# Minibinder design against FliW

The target is the bacterial flagellar assembly factor FliW.

Target sequence: MLVKTKRFGMLEIQEDQILTFPEGLPGFPEQRRFVLLDLQQGSPLKFLQSVDDPDLSFLVAEPLTFFPEYRVLVRPEDLAPIALDAPERGIVVAIVSVPSDFKEATVNLKAPVVINPERSLARQVILEGDYGIRTPLFAAS

Starting binder sequence: QSDFADLSDDERRRMQRMTRRIMRRNGIPPGIVTTIIVIRDDDGRIYEAESTRDSDMISIQVNQ

This is the structural model for those sequences.
Amino acid sequence: MLVKTKRFGMLEIQEDQILTFPEGLPGFPEQRRFVLLDLQQGSPLKFLQSVDDPDLSFLVAEPLTFFPEYRVLVRPEDLAPIALDAPERGIVVAIVSVPSDFKEATVNLKAPVVINPERSLARQVILEGDYGIRTPLFAAS
Amino acid sequence: QSDFADLSDDERRRMQRMTRRIMRRNGIPPGIVTTIIVIRDDDGRIYEAESTRDSDMISIQVNQ
Repeated sequence: MLVKTKRFGMLEIQEDQILTFPEGLPGFPEQRRFVLLDLQQGSPLKFLQSVDDPDLSFLVAEPLTFFPEYRVLVRPEDLAPIALDAPERGIVVAIVSVPSDFKEATVNLKAPVVINPERSLARQVILEGDYGIRTPLFAAS
Repeated sequence: QSDFADLSDDERRRMQRMTRRIMRRNGIPPGIVTTIIVIRDDDGRIYEAESTRDSDMISIQVNQ
């Protein structure tokens, strides 16, 4: 299918590449269909693009790349809405906020996006523990 | 929300260089997505599950 995007124009997307968020995202409950786009081949930085709103996108990061001690501690009911019965098949990205000085980018480690790629389902989950919503992405380097 | 179009080409390249430095420091190969999910079940039992996936299985390369 063709997906209109503000940043990349029209993209040809396969139906199994579309991630469905059954509950939407917090703050965007009507936005349920997204696609992950690579900013650069092999990069842990990706773009979560709305299928239905060309202007809506989020920069996301693979948090384990930046924080090797990061653990997504959840209960089975947190994963049930995305049918992730086998957690070893799941993947996680976290939303990055980029201020005018990109070196001050922060990542929301408290509320990652958990993805079941086999079912093309995803949801944002609030973690137990002491993770922040504005952790500096680059300061620990 | 993040806006990719707000970054200049130089800023994007520098951010990618900073990211690659972090990947090398942490031993993360390019193109691999690793996730560690820890499950606490109803009995309080805890187990870790590690996922390793090729990035191109989950994301689309934008043809520029």

All structures and binding outcomes below are computed predictions, not experimental measurements.

## Design 1: T19G

In the binder's helix, T19 rests against target P44, L45 and F66. With glycine there, the design is predicted to bind better and becomes the current lead. G19 only grazes the target, but binder R12 now reaches target L39 and F47. Removing a branched side chain may let the helix settle more comfortably.

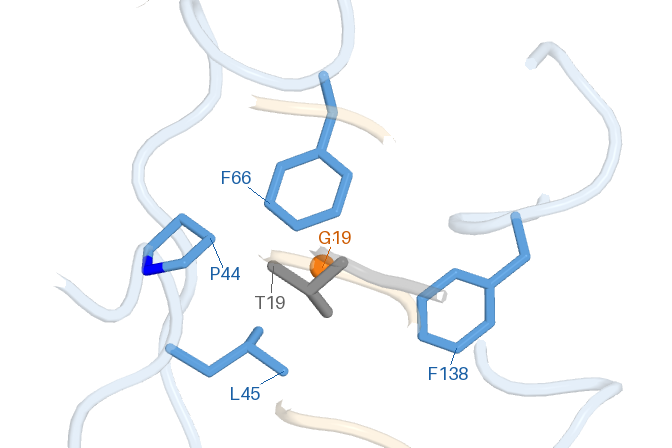
T19G beside target P44, L45, F66 and F138, with the old side chain gray, the new one orange and target residues blue. Dashes in these pictures mark polar contacts in a single prediction; the text goes by what most predictions agree on, which may be fewer bonds.

## Design 2: E50D/R53M/V62T

On the binder's second strand, E50 skims target E88, while R53 hydrogen-bonds to the R89 backbone and forms a salt bridge with E118. In the tail, V62 lies against target L11, L37 and L39. This design comes out behind in the prediction. M53 keeps only nonpolar contacts, and T62 loses L11 and L39. Either loss could be responsible.

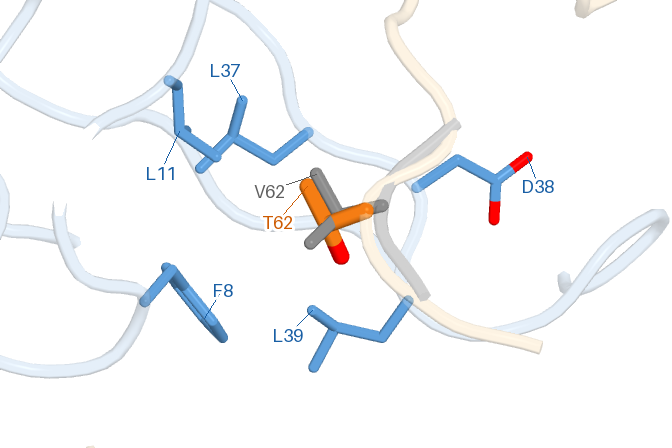
V62T with target F8, L11, L37, D38 and L39.

## Design 3: Q1K/I36F/I58G

Binder Q1 has no stable contact, first-strand I36 meets target L64 and R71, and loop residue I58 meets target L36, I91 and P117. Predicted binding is far worse. F36 keeps the same partners, whereas G58 hardly reaches the target. Lost hydrophobic contact at 58 or an awkward ring at 36 could explain it.

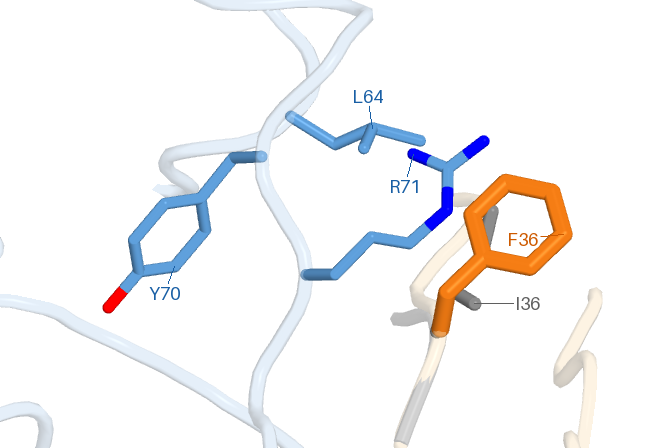
I36F with target L64, Y70 and R71.

## Design 4: V38W/E48D/S59D

First-strand V38 touches target R71 and L73 and pairs with the V72 and V74 backbone. Binder E48 forms a salt bridge with R71, and S59 sits against target L36 and K46. The combination is predicted to be strongly deleterious, and no reliable bound structure emerges. Tryptophan may disrupt the strand pairing, though either aspartate could also contribute.

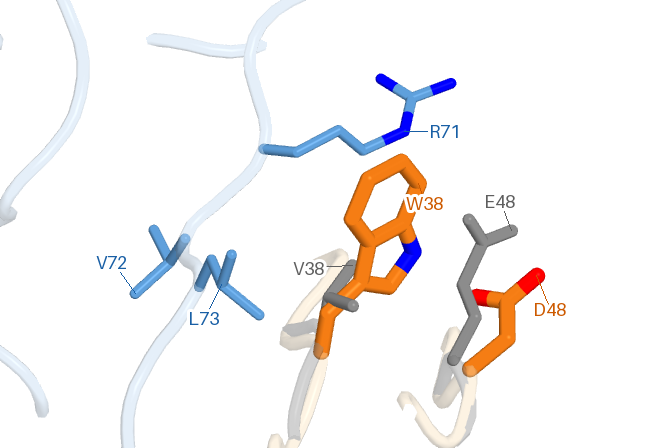
V38W and E48D with target R71, V72 and L73.

## Design 5: E11I

Helix residue E11 leans on target F102. The change is predicted to be neutral and is not kept. I11 touches the same ring, so extra hydrophobicity here seems to add little.

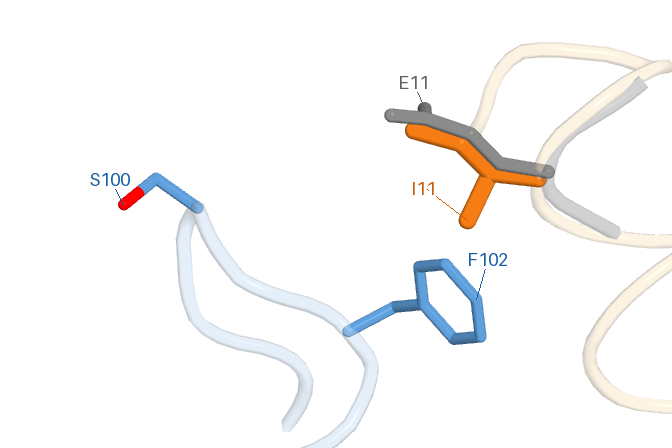
E11I with target S100 and F102.

## Design 6: I36S

Binder I36 contacts target L64 and R71 while its backbone bonds to V72. The serine version is inferior by the score. The backbone bond and L64 contact survive, but the R71 contact goes. Strand pairing probably benefits from a branched nonpolar side chain covering the neighboring surface.

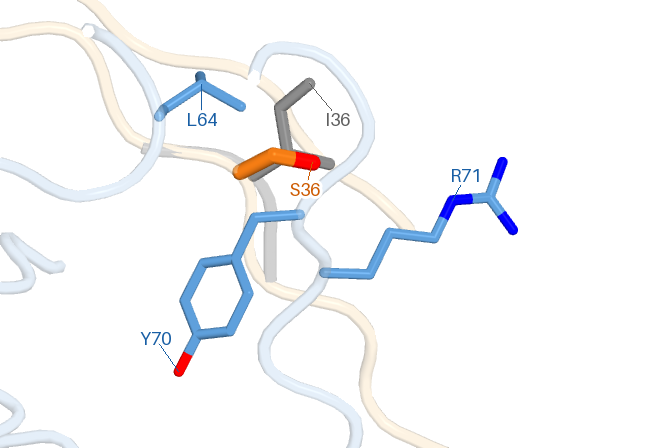
I36S with target L64, Y70 and R71.

## Design 7: M18W/R25Y/A49L

In the helix, M18 touches target F138 and R25 has no lasting partner. Second-strand A49 faces target P87 and E88. The design is predicted to bind worse. W18 adds target F66 and L137, but binder I22 loses F138; Y25 stays free and L49 keeps the same neighbors. Tryptophan may simply displace existing packing, although its effect is not isolated.

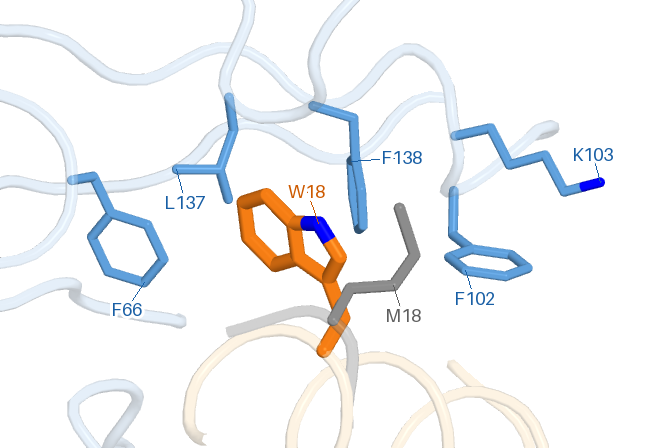
M18W with target F66, F102, K103, L137 and F138.

## Design 8: N26G/T35W/R40F

Helix residue N26 hydrogen-bonds to the target's T65 backbone. On the first strand, T35 bonds to the backbone of target V92 and touches I91, while R40 touches L73 and pairs with V74. This design falls far behind in the prediction, with no dependable placement on the target. Glycine removes a polar anchor, and the aromatic rings may crowd the strand.

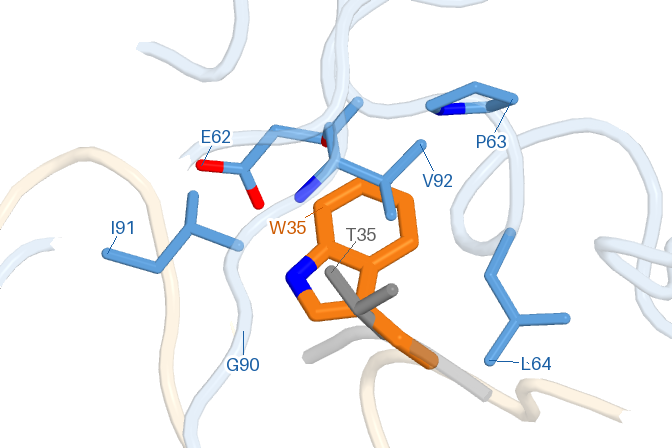
T35W with target E62, P63, L64, G90, I91 and V92.

## Design 9: G19A/R25K/A49H

Binder G19 brushes target P44, F66 and F138, R25 lacks a steady contact, and A49 meets target P87 and E88. The prediction is about level, so the current lead stands. A19 contacts P44, L45 and F66, K25 bonds to the target's S141 backbone, and H49 keeps its neighbors. Position 19 apparently has room for a methyl group, suggesting that threonine's extra bulk was the earlier drawback.

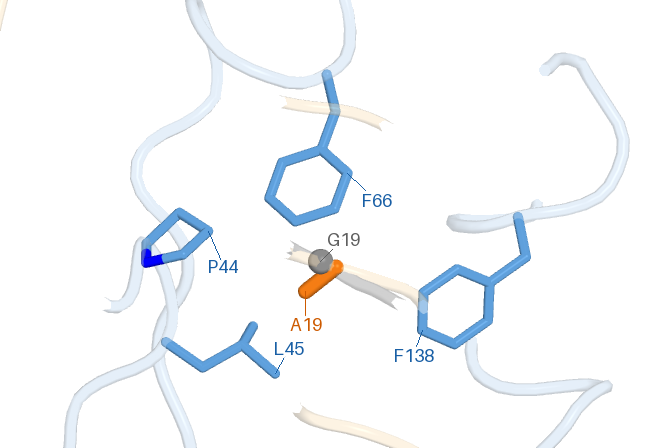
G19A with target P44, L45, F66 and F138.

## Design 10: Q16I/I32G/I60E

Helix residue Q16 touches target Q40, and first-strand I32 skims E62. In the tail, I60 nestles among target I13, Q17, V35 and L37. Binding is predicted to be much worse. E60 keeps its backbone bonds and hydrogen-bonds to Q17, but loses V35 and L37. A charge in this largely hydrophobic patch is a likely cost, and G32 may also loosen the strand.

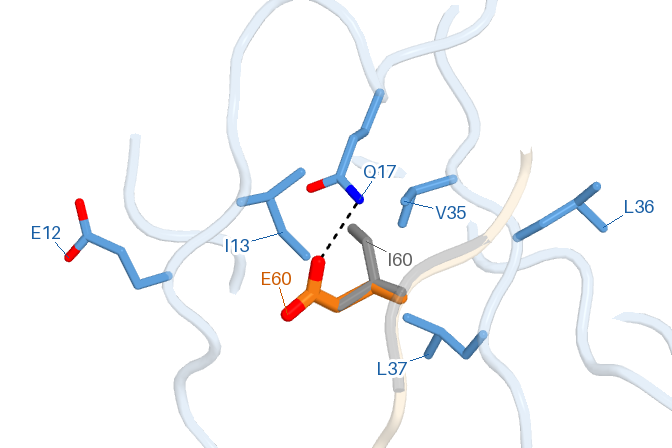
I60E with target E12, I13, Q17, V35, L36 and L37.

## Design 11: F4T/R12L/R20M

Near the binder's N terminus, F4 spreads over target R7, F47, S57, F58, L59 and V98. Helix residue R12 touches target L39 and F47 but lies near the like-charged R7, and R20 only grazes the Q40–P44 loop. This design comes out ahead in the prediction and is the new current lead.

T4 covers less surface but hydrogen-bonds to S57. L12 packs against R7, L39 and F47 without the repulsion, and M20 settles on G42, S43 and P44. Charge relief and closer loop contact plausibly help, but no single change can be credited.

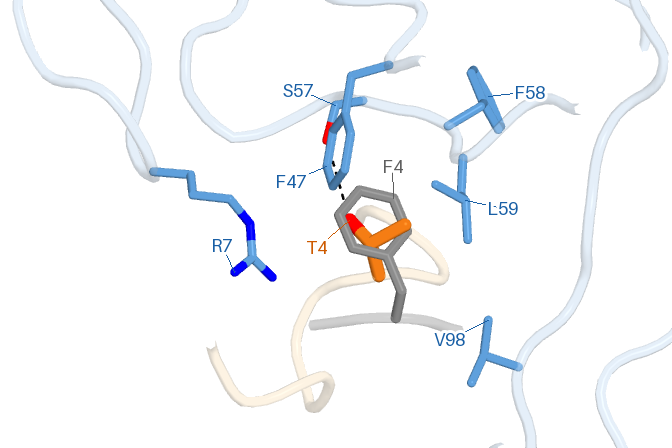
F4T with target R7, F47, S57, F58, L59 and V98.

## Design 12: L7I

Just before the helix, L7 makes a backbone hydrogen bond to target R7. Predicted binding is essentially unchanged, and leucine stays. I7 preserves the bond and adds a contact with target V98, evidently too minor to matter.

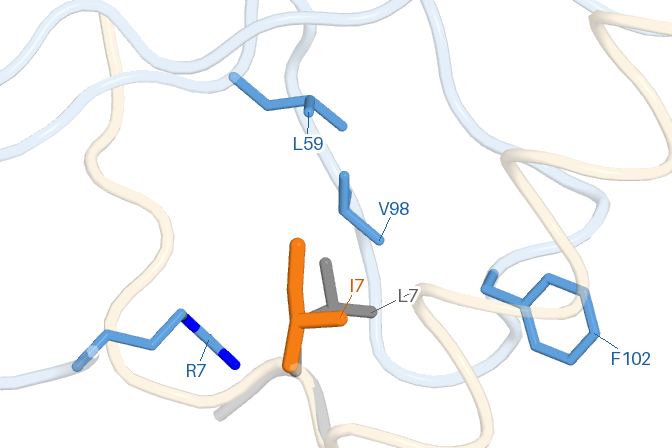
L7I with target R7, L59, V98 and F102.

## Design 13: D3Q/M15E/Q61N

Binder D3 skims target S57, helix residue M15 sits among target L59, V98, F102 and F138, and tail residue Q61 touches D38. By the score, the design is inferior. Q3 and N61 make only glancing contacts. E15 remains surrounded by nonpolar residues, and the cost of burying its charge is the likeliest explanation.

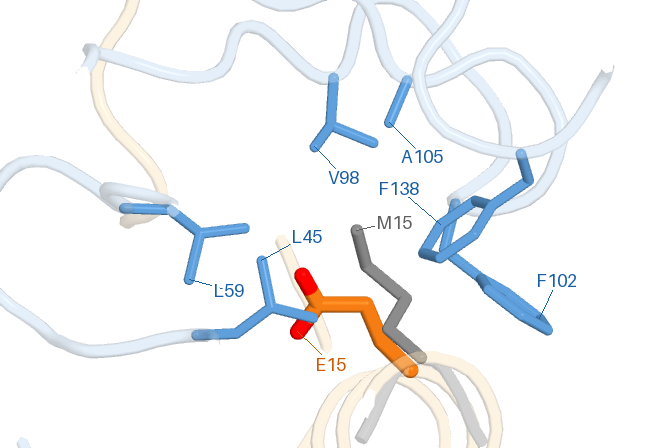
M15E with target L45, L59, V98, F102, A105 and F138.

## Design 14: T34I/I60V

First-strand T34 touches target L64. Binder I60 contacts target I13, Q17, V35 and L37, with backbone bonds to L36 and D38. The pair is predicted to be beneficial and joins the current lead. I34 offers L64 a fully nonpolar partner, which may account for the gain. V60 keeps the backbone bonds but loses V35 and L37, so its contacts reveal no clear advantage.

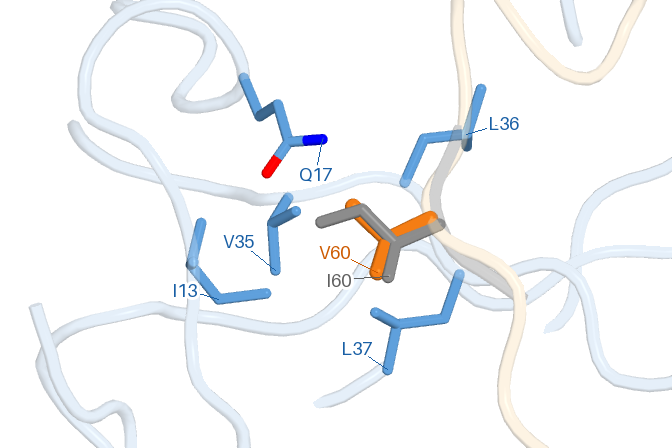
I60V with target I13, Q17, V35, L36 and L37.

## Design 15: S51H

On the second strand, S51 hydrogen-bonds to the backbone of target E88 and G90. Histidine is predicted to bind far worse. Both bonds disappear, along with those from binder T35 to target V92 and binder R53 to target E118. The ring probably cannot fit where the small hydroxyl does, and so disturbs the surrounding network.

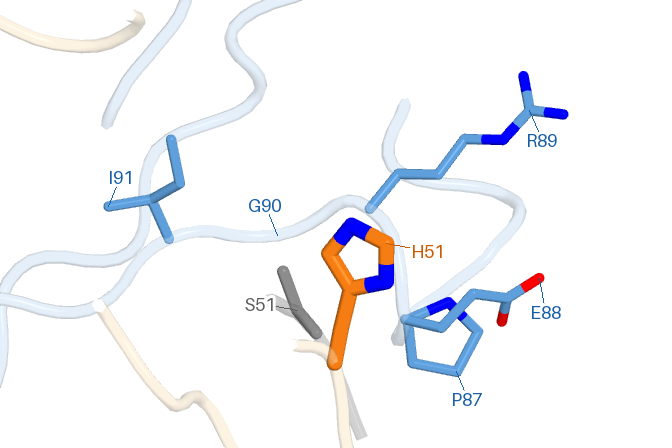
S51H with target P87, E88, R89, G90 and I91.

## Design 16: T35S

Binder T35 touches target I91 and V92 and bonds to the V92 backbone. The two versions are about even in the prediction, and threonine is retained. S35 preserves these interactions, suggesting that the hydroxyl matters more than the methyl group.

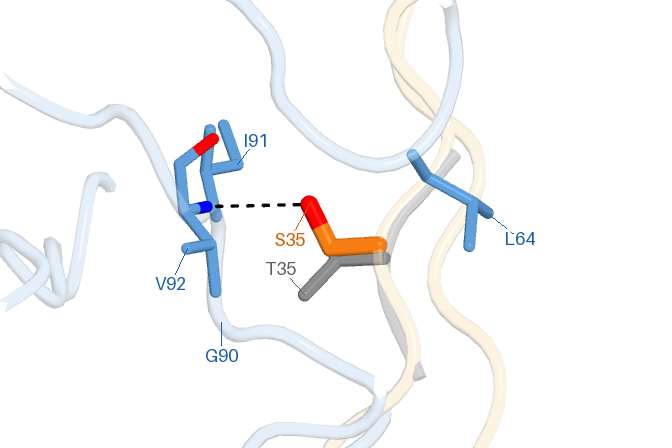
T35S with target L64, G90, I91 and V92.

## Design 17: D3P/S51T

Binder D3 has no steady partner in the current lead, while S51 bonds to the backbone of target E88 and G90. The changes are predicted to be deleterious. P3 gains target F28, L56 and F58, but T51 loses both hydrogen bonds, and binder R53 again loses its salt bridge. Even an added methyl may misalign the hydroxyl at 51, though proline could share the blame.

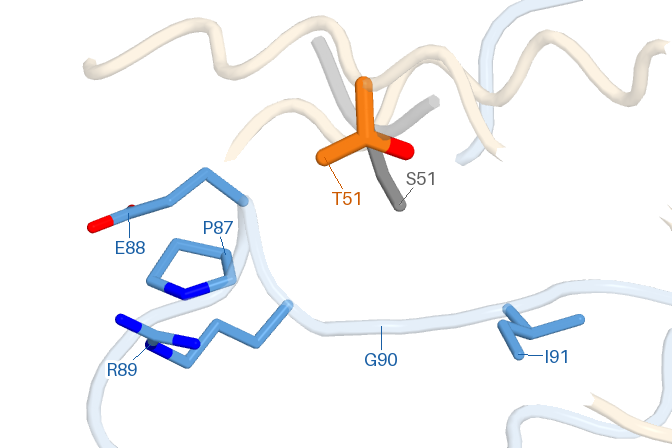
S51T with target P87, E88, R89, G90 and I91.

## Design 18: M18R/T35S/I58L

Binder M18 contacts target F102 and F138, T35 engages target I91 and V92, and I58 touches I91. The outcome is predicted to be neutral, leaving the current lead in place. R18 loses F102, S35 keeps its bond, and L58 adds target P117. These differences may be minor or may cancel.

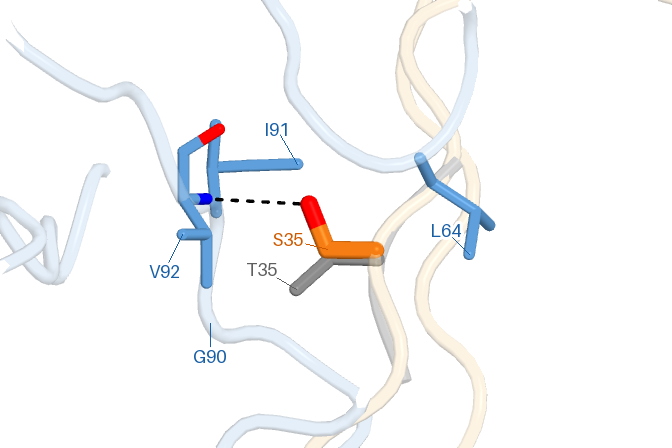
T35S with target L64, G90, I91 and V92.

## What FliW wants from a binder

The best overall is design 14, which carries F4T/R12L/T19G/R20M/T34I/I60V and is predicted to bind far better than the start.

Final binder sequence: QSDTADLSDDELRRMQRMGMRIMRRNGIPPGIVITIIVIRDDDGRIYEAESTRDSDMISVQVNQ

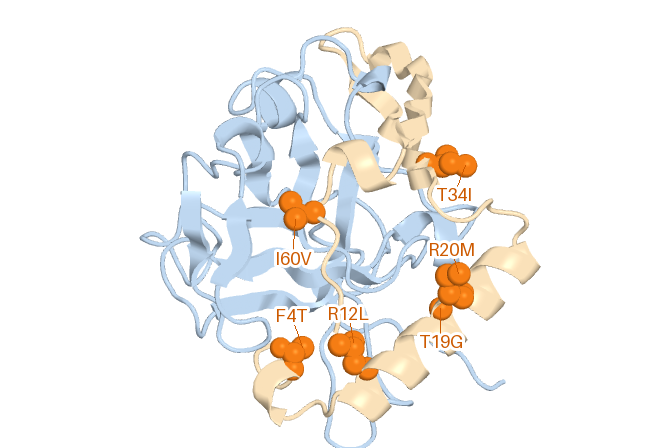
The final complex, with the target pale blue, the binder pale orange and side chains that differ from the start as orange spheres.

The predictions favor a first strand that pairs with the backbone of target V72 and V74, with branched nonpolar residues at binder positions 34, 36 and 38 facing target L64, R71 and L73. They also favor small hydroxyl side chains bonding to the target backbone: threonine or serine at 35, and serine at 51. The best design keeps binder E48 and R53 in salt bridges with target R71 and E118.

Along the helix, the favored pattern is nonpolar residues at 12, 15 and 20, with glycine or perhaps alanine at 19. In the tail, it is aliphatic residues at 58, 60 and 62, with backbone bonds to target L36 and D38.

The predictions argue against enlarging S51 or putting serine at 36. Less certainly, because these changes came in groups, they disfavor acidic residues at 15 and 60, bulky aromatics at 18 or in the first strand, and positive charge beside target R7.